The target was a bacterial STAS/SEC14 domain-containing protein: MIEVLTDFPDEVAAFVCHGHVTKDDYETVVIPDIEKRLLNHDKVRIYYEIGSDFGGFDPGAMWEDTKLGFSHFLRWERFAVVTDIEWIKQTVKFVGFLMPGELRTFTPTQAEEARAWVSAESG

The starting design was a 93-residue minibinder: PIQDFEDFFEDFKEWYEENKDDPQLHGGLVFTAYPFVHSLDFIFGQDPDLRDEVLDLLDEAEELLKKMKKEMPDYADQVQEIIEIVKKIKKRL

A model of the two together, with the target as the first chain:
Amino acid sequence: MIEVLTDFPDEVAAFVCHGHVTKDDYETVVIPDIEKRLLNHDKVRIYYEIGSDFGGFDPGAMWEDTKLGFSHFLRWERFAVVTDIEWIKQTVKFVGFLMPGELRTFTPTQAEEARAWVSAESG
Amino acid sequence: PIQDFEDFFEDFKEWYEENKDDPQLHGGLVFTAYPFVHSLDFIFGQDPDLRDEVLDLLDEAEELLKKMKKEMPDYADQVQEIIEIVKKIKKRL
Repeated sequence: MIEVLTDFPDEVAAFVCHGHVTKDDYETVVIPDIEKRLLNHDKVRIYYEIGSDFGGFDPGAMWEDTKLGFSHFLRWERFAVVTDIEWIKQTVKFVGFLMPGELRTFTPTQAEEARAWVSAESG
Repeated sequence: PIQDFEDFFEDFKEWYEENKDDPQLHGGLVFTAYPFVHSLDFIFGQDPDLRDEVLDLLDEAEELLKKMKKEMPDYADQVQEIIEIVKKIKKRL
């Protein structure tokens, strides 16, 4: 299940993953939210928090997330991932080398720092 | 430069060999391959001076993808999609 957070600037799409995350969660929640913000902004930012009750991703969910990320390759400005899950951090490390924009991981205790960084004004 | 992508690819192969037996890591391995192929083409595939280097790296990537498809059957469809992308890029170059 994916929760949408609303206390962010309009160019920031913000989500928390709870329990098992499905392909349907991405198709009905994540993708529509991001596409809507891309209509109003040349570049968007993502805040993505892996909740303490996270139980895993559906393989289809992971594939849709990957394709969405690359379909807008030049439109990503900042991507904050809040997690202590090692395989997610390793995946973000490799993907961050390949993608434009800034991709960072934060620990759960750094969640406020992640929110501040992803929301901060560009210099 | 393209040498950084060649170095990345060697690191990725090592990551794959170390982790291919853990099913929880299969998604990360497959889904890193997708942006690698597209980024290689996007950044370097338009430069005629680099055509042979890009093609060589795509050949190596295709060999690894075929191995990944066999060794991670739960992601075989997703890996095949990436293989088809590689083939389209090579045909264009």

The site was largely hydrophobic, with target Met62, Trp63, Thr66 and Phe70 along one helical stretch and Trp87, Phe94, Phe97 and Leu98 along another. Binder helix 2 spanned both, helix 1 lay against the second, and helix 4 covered target Trp63. Nothing was measured in the laboratory: all structures and effects were computational predictions. Each step mutated the incumbent, the best design so far, and was ranked against it.

## Step 1: positions 8, 24 and 31

Phe8Leu, Gln24Lys and Phe31Lys gave a far poorer predicted binder. Phe8 had contacted target Phe94, Phe97 and Leu98, and Phe31 target Met62, Trp63 and Thr66, while Gln24 grazed target Trp87. The variant could not be placed reliably, leaving the cause unresolved.

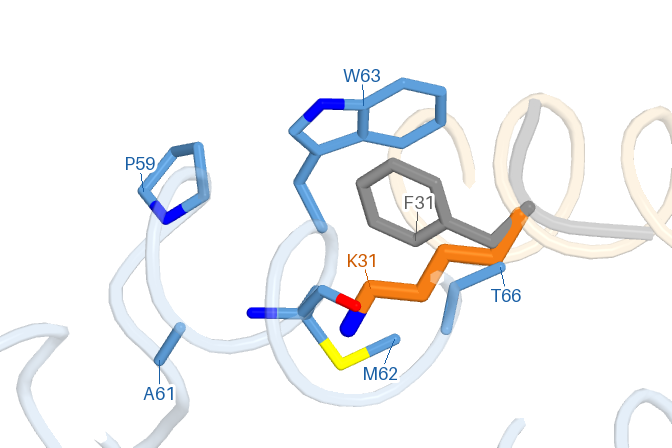
Phe31Lys overlaid on the earlier pose near target Met62, Trp63 and Thr66, with the old side chain gray, the new orange and target residues blue. The close-ups each come from a single predicted structure, whose polar contacts are dashed; the text goes by what most predictions agree on, which may be fewer bonds.

## Step 2: positions 8 and 38

The predicted effect of Phe8Met with His38Asn was neutral. Methionine, also hydrophobic, kept all three partners of Phe8, and Asn38 still met target Phe70. Neither mutation was retained.

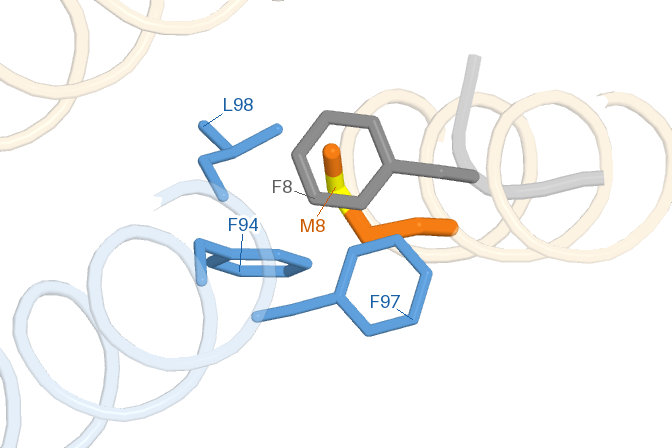
Phe8Met beside target Phe94, Phe97 and Leu98.

## Step 3: positions 25, 36 and 39

Leu25Ile, Phe36Gly and Ser39Pro had a strongly negative predicted effect. The original residues had, respectively, touched target Trp87, touched target Leu98 and hydrogen-bonded to the Leu98 backbone. No dependable pose emerged, but glycine and proline may have destabilized helix 2.

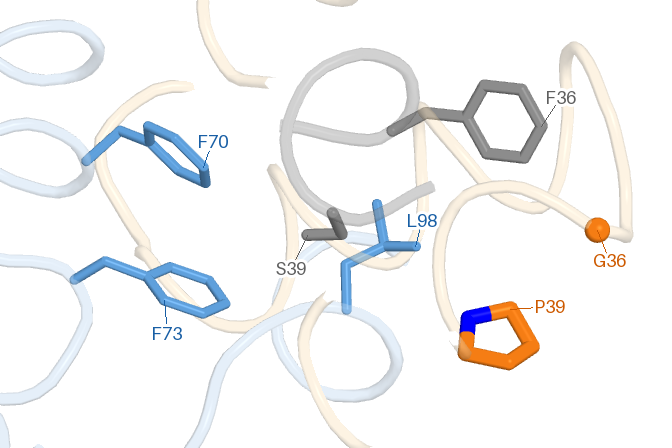
Ser39Pro and Phe36Gly overlaid on the earlier pose, with target Phe70, Phe73 and Leu98.

## Step 4: positions 42 and 82

Phe42Met and Ile82Val left predicted binding about level, and the incumbent stayed. Met42 kept target Phe73 but lost Leu74, while the smaller Val82 still reached target Trp63. Binder Glu81 gained a salt bridge to target Lys67.

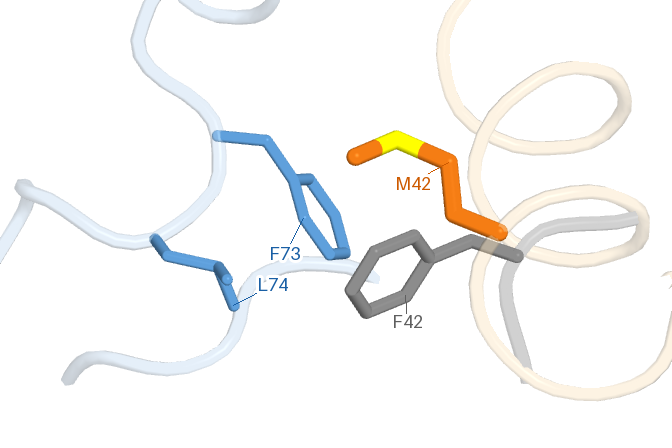
Phe42Met with target Phe73 and Leu74.

## Step 5: position 25

Leu25Val produced a better predicted binder, which became the incumbent. Both side chains rested against target Trp87 from helix 2. The shorter valine may have fitted the indole ring more comfortably, although the contacts alone did not explain the gain.

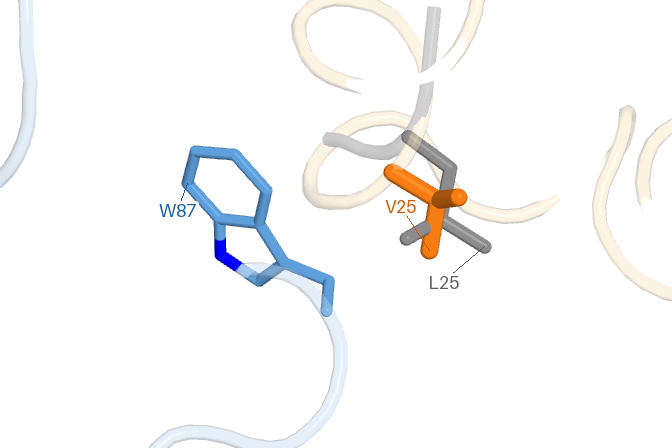
Leu25Val against target Trp87.

## Step 6: positions 5 and 31

For Phe5Tyr with Phe31Lys, the predicted effect was strongly positive, and both were carried forward. Tyr5 preserved the contacts with target Phe97 and Leu98. Whereas Phe31 had lain against target Met62 and Trp63, Lys31 met target Met62, Thr91 and Val95 and formed a salt bridge with Asp65.

Lysine plausibly suited this spot by offering a hydrocarbon stem to the nonpolar surface and a charged tip to the carboxylate. Its contribution was not isolated, however, and the same mutation had accompanied a large loss in step 1.

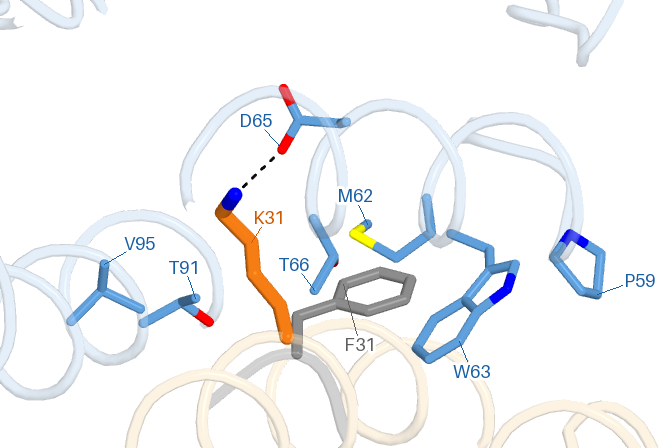
Phe31Lys among target Met62, Trp63, Asp65, Thr91 and Val95.

## Step 7: positions 31 and 78

Lys31Asp and Gln78Met made a poorer predicted binder. Asp31 exchanged the lysine's contacts for a hydrogen bond to target Thr66, and its charge may have been unwelcome near target Asp65. In helix 4, Met78 kept target Trp63 and added Gly60.

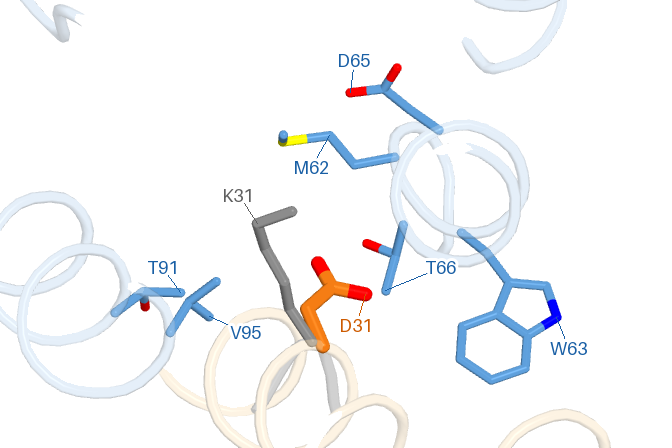
Lys31Asp near target Met62, Asp65 and Thr66.

## Step 8: positions 11, 30 and 75

Together, Asp11Val, Val30Leu and Tyr75Met had a large negative predicted effect. Val11 still met target Phe94, but Leu30 only brushed target Trp63, where valine had packed. In the binder's loop, Met75 held target Pro59 and lost Met62. Looser packing at these two spots may have contributed.

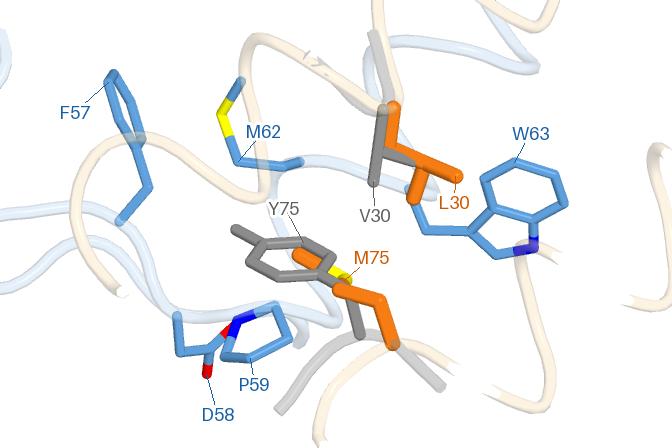
Tyr75Met and Val30Leu with target Pro59, Met62 and Trp63.

## Step 9: position 81

Glu81Trp alone yielded a poorer predicted binder. Tryptophan maintained contact with target Trp63 but lost the glutamate's hydrogen bond to it, suggesting that an acceptor served better here than extra aromatic surface.

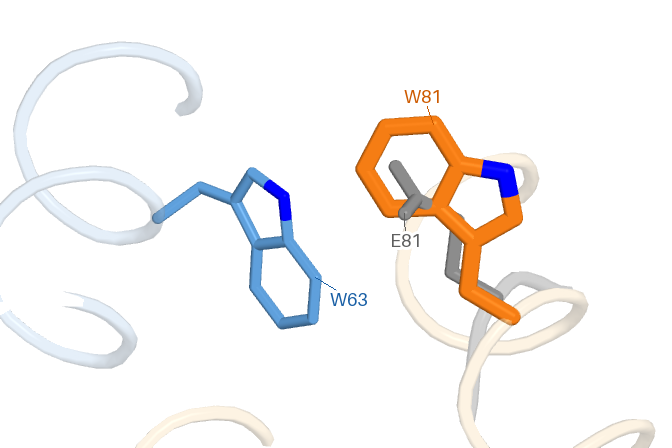
Glu81Trp beside target Trp63.

## Step 10: positions 8 and 31

The predicted effect of Phe8Arg with Lys31Leu was strongly negative. Arg8 kept target Phe97 but lost Phe94 and Leu98, consistent with a charge avoiding a hydrophobic patch. Leu31 lay against target Met62, Trp63 and Thr66 and could form no salt bridge.

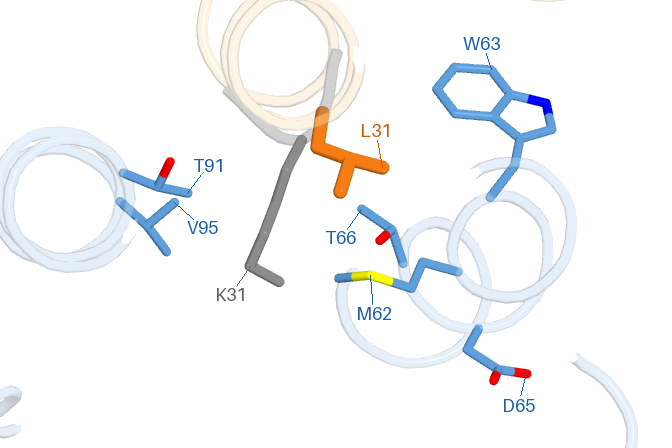
Lys31Leu near target Met62, Trp63, Asp65 and Thr66.

## Step 11: positions 15, 31 and 36

With Trp15Gln, Lys31Ile and Phe36Tyr, the design was a far poorer predicted binder. Gln15 retained target Gln90 and Phe94 but lost Thr91, Ile31 gave up target Asp65 and Val95, and Tyr36 stayed on target Leu98. Losing the broad indole, the charge pair or both may have mattered.

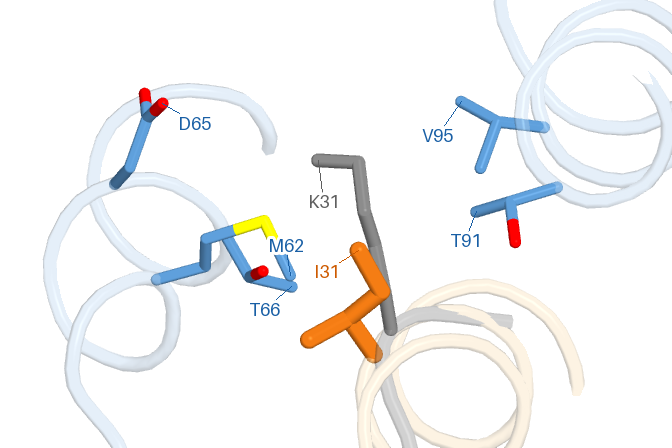
Lys31Ile among target Met62, Asp65, Thr66 and Thr91.

## Step 12: positions 8, 31 and 78

Phe8Leu, Lys31Ala and Gln78Pro gave a comparable predicted binder, which was not adopted. Leu8 kept the phenylalanine's partners, and Pro78 remained on target Trp63. Ala31 scarcely reached the target, so the salt bridge was dispensable in this combination, and its loss alone may not explain the preceding declines.

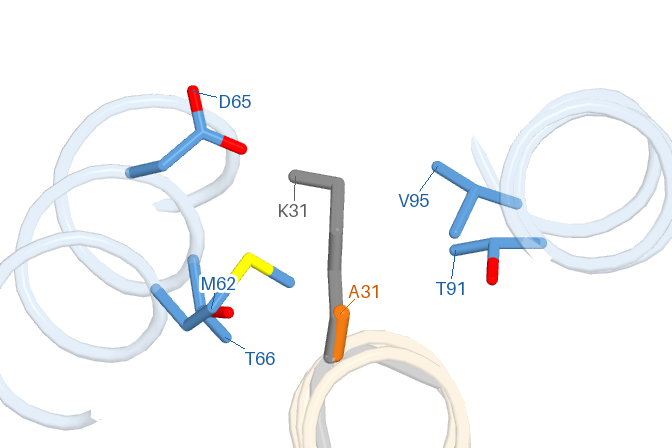
Lys31Ala facing target Met62, Asp65, Thr91 and Val95.

## Step 13: positions 28, 34 and 74

Gly28Ala, Tyr34His and Asp74Pro had a strongly negative predicted effect. Ala28 made fuller contact with target Trp87 and Thr91, while Pro74 lost a marginal contact with target Pro59. The smaller His34 kept target Trp63 and Thr66 but relinquished Lys67 and Phe70, and binder Lys31 lost target Thr91 and Val95. Disturbed packing along helix 2 was a plausible cause.

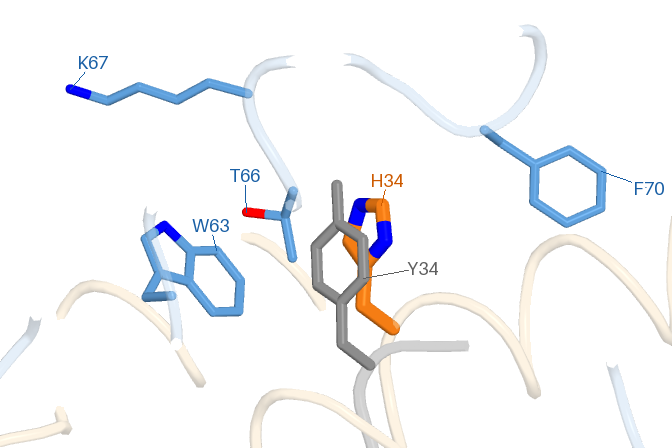
Tyr34His with target Trp63, Thr66, Lys67 and Phe70.

## Step 14: positions 8, 35 and 38

Phe8Leu, Pro35Phe and His38Arg made a far better predicted binder, and all three entered the incumbent. Pro35 had touched only target Leu98, whereas Phe35 reached target Thr66, Gly69, Phe70, Val95, Leu98 and Met99. Leu8 and Arg38 kept their predecessors' partners, and binder Gln24 gained a backbone hydrogen bond to target Trp87.

The new ring probably filled space between the two target helices, and removing proline may have steadied helix 2, although no variant tested Pro35Phe alone.

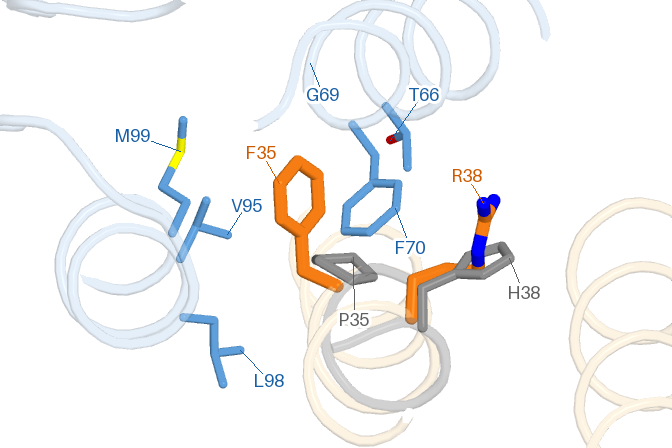
Pro35Phe and His38Arg with target Thr66, Gly69, Phe70, Val95, Leu98 and Met99.

## Step 15: position 34

Tyr34Phe had no appreciable predicted effect, and tyrosine was kept. Either ring contacted target Trp63, Thr66 and Phe70, implying that the hydroxyl added little.

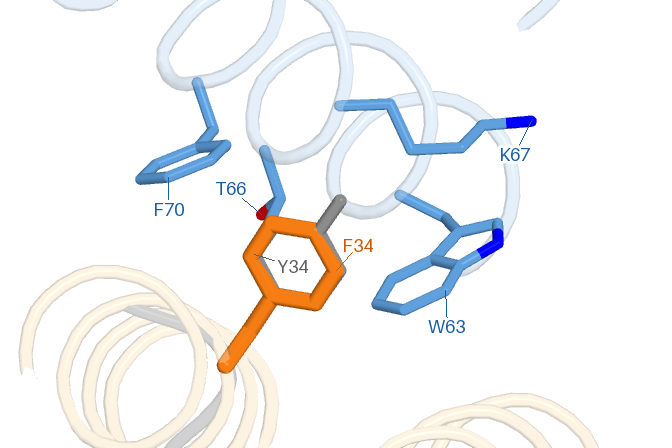
Tyr34Phe against target Trp63, Thr66 and Phe70.

## Step 16: positions 28 and 81

Combining Gly28His with Glu81Val gave a far poorer predicted binder. Where glycine had hardly touched the target, His28 met target Phe57, Met62, Trp87 and Thr91, perhaps crowding the interface. Val81 lost the hydrogen bond to target Trp63, and binder Gln24 lost its bond to target Trp87.

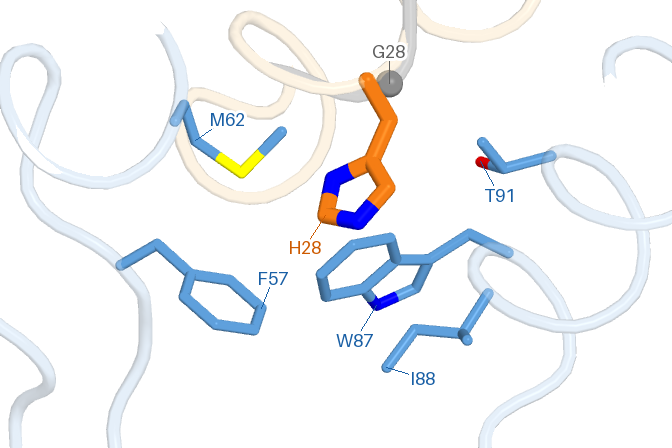
Gly28His among target Phe57, Met62, Trp87 and Thr91.

## Step 17: positions 8 and 39

After Leu8Ile and Ser39Val, predicted binding was essentially unchanged, and the incumbent stood. Binder Ile8 and Phe35 both lost target Leu98, while Val39 added target Phe70 and Leu98 to the serine's contact with Phe73. These shifts may have offset one another.

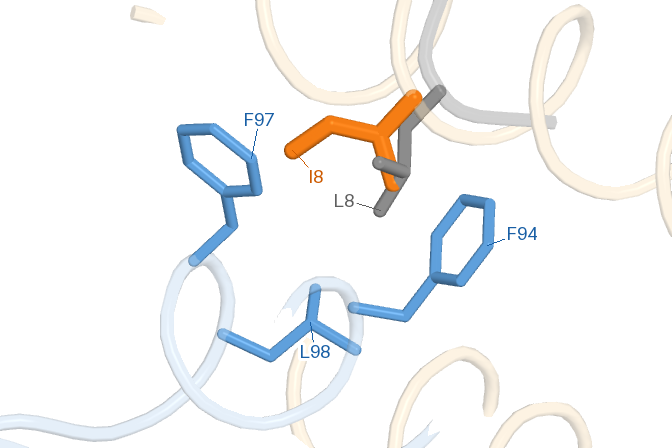
Leu8Ile beside target Phe94, Phe97 and Leu98.

## The resulting design and the target's preferences

The best design came from step 14 and was a far better predicted binder than the start. It carried Phe5Tyr, Phe8Leu, Leu25Val, Phe31Lys, Pro35Phe and His38Arg: PIQDYEDLFEDFKEWYEENKDDPQVHGGLVKTAYFFVRSLDFIFGQDPDLRDEVLDLLDEAEELLKKMKKEMPDYADQVQEIIEIVKKIKKRL

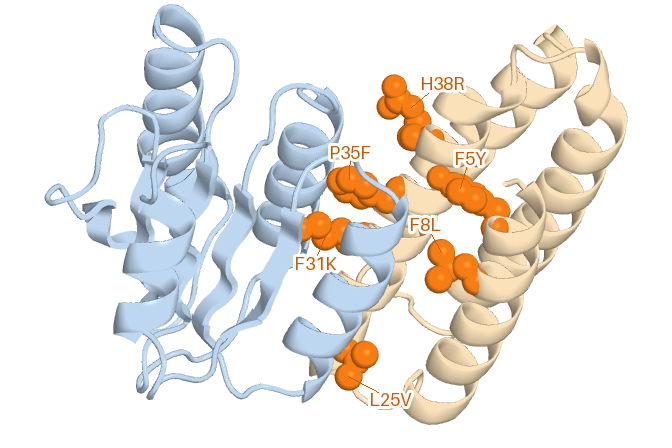
The final complex, with the target pale blue, the binder pale orange and side chains differing from the start as orange spheres.

The predictions favored a largely hydrophobic face centered on binder helix 2, with phenylalanine at 35 bridging the target helices and tyrosine or phenylalanine at 34. Valine was preferred to leucine at 25, against target Trp87. Lysine at 31 complemented target Asp65, although alanine was tolerated in one combination. On the flanks, they favored a nonpolar residue at 8 and tryptophan at 15 over target Phe94, tyrosine at 75 beside target Pro59 and Met62, and glutamate at 81 to hydrogen-bond with target Trp63.

The predictions argued directly against tryptophan at binder position 81. Less certainly, because the mutations came in groups, they disfavored charge at 8, enlargement of Gly28 or Val30, acidic or branched hydrophobic residues at 31, histidine at 34, and the helix-breaking pair of glycine at 36 and proline at 39.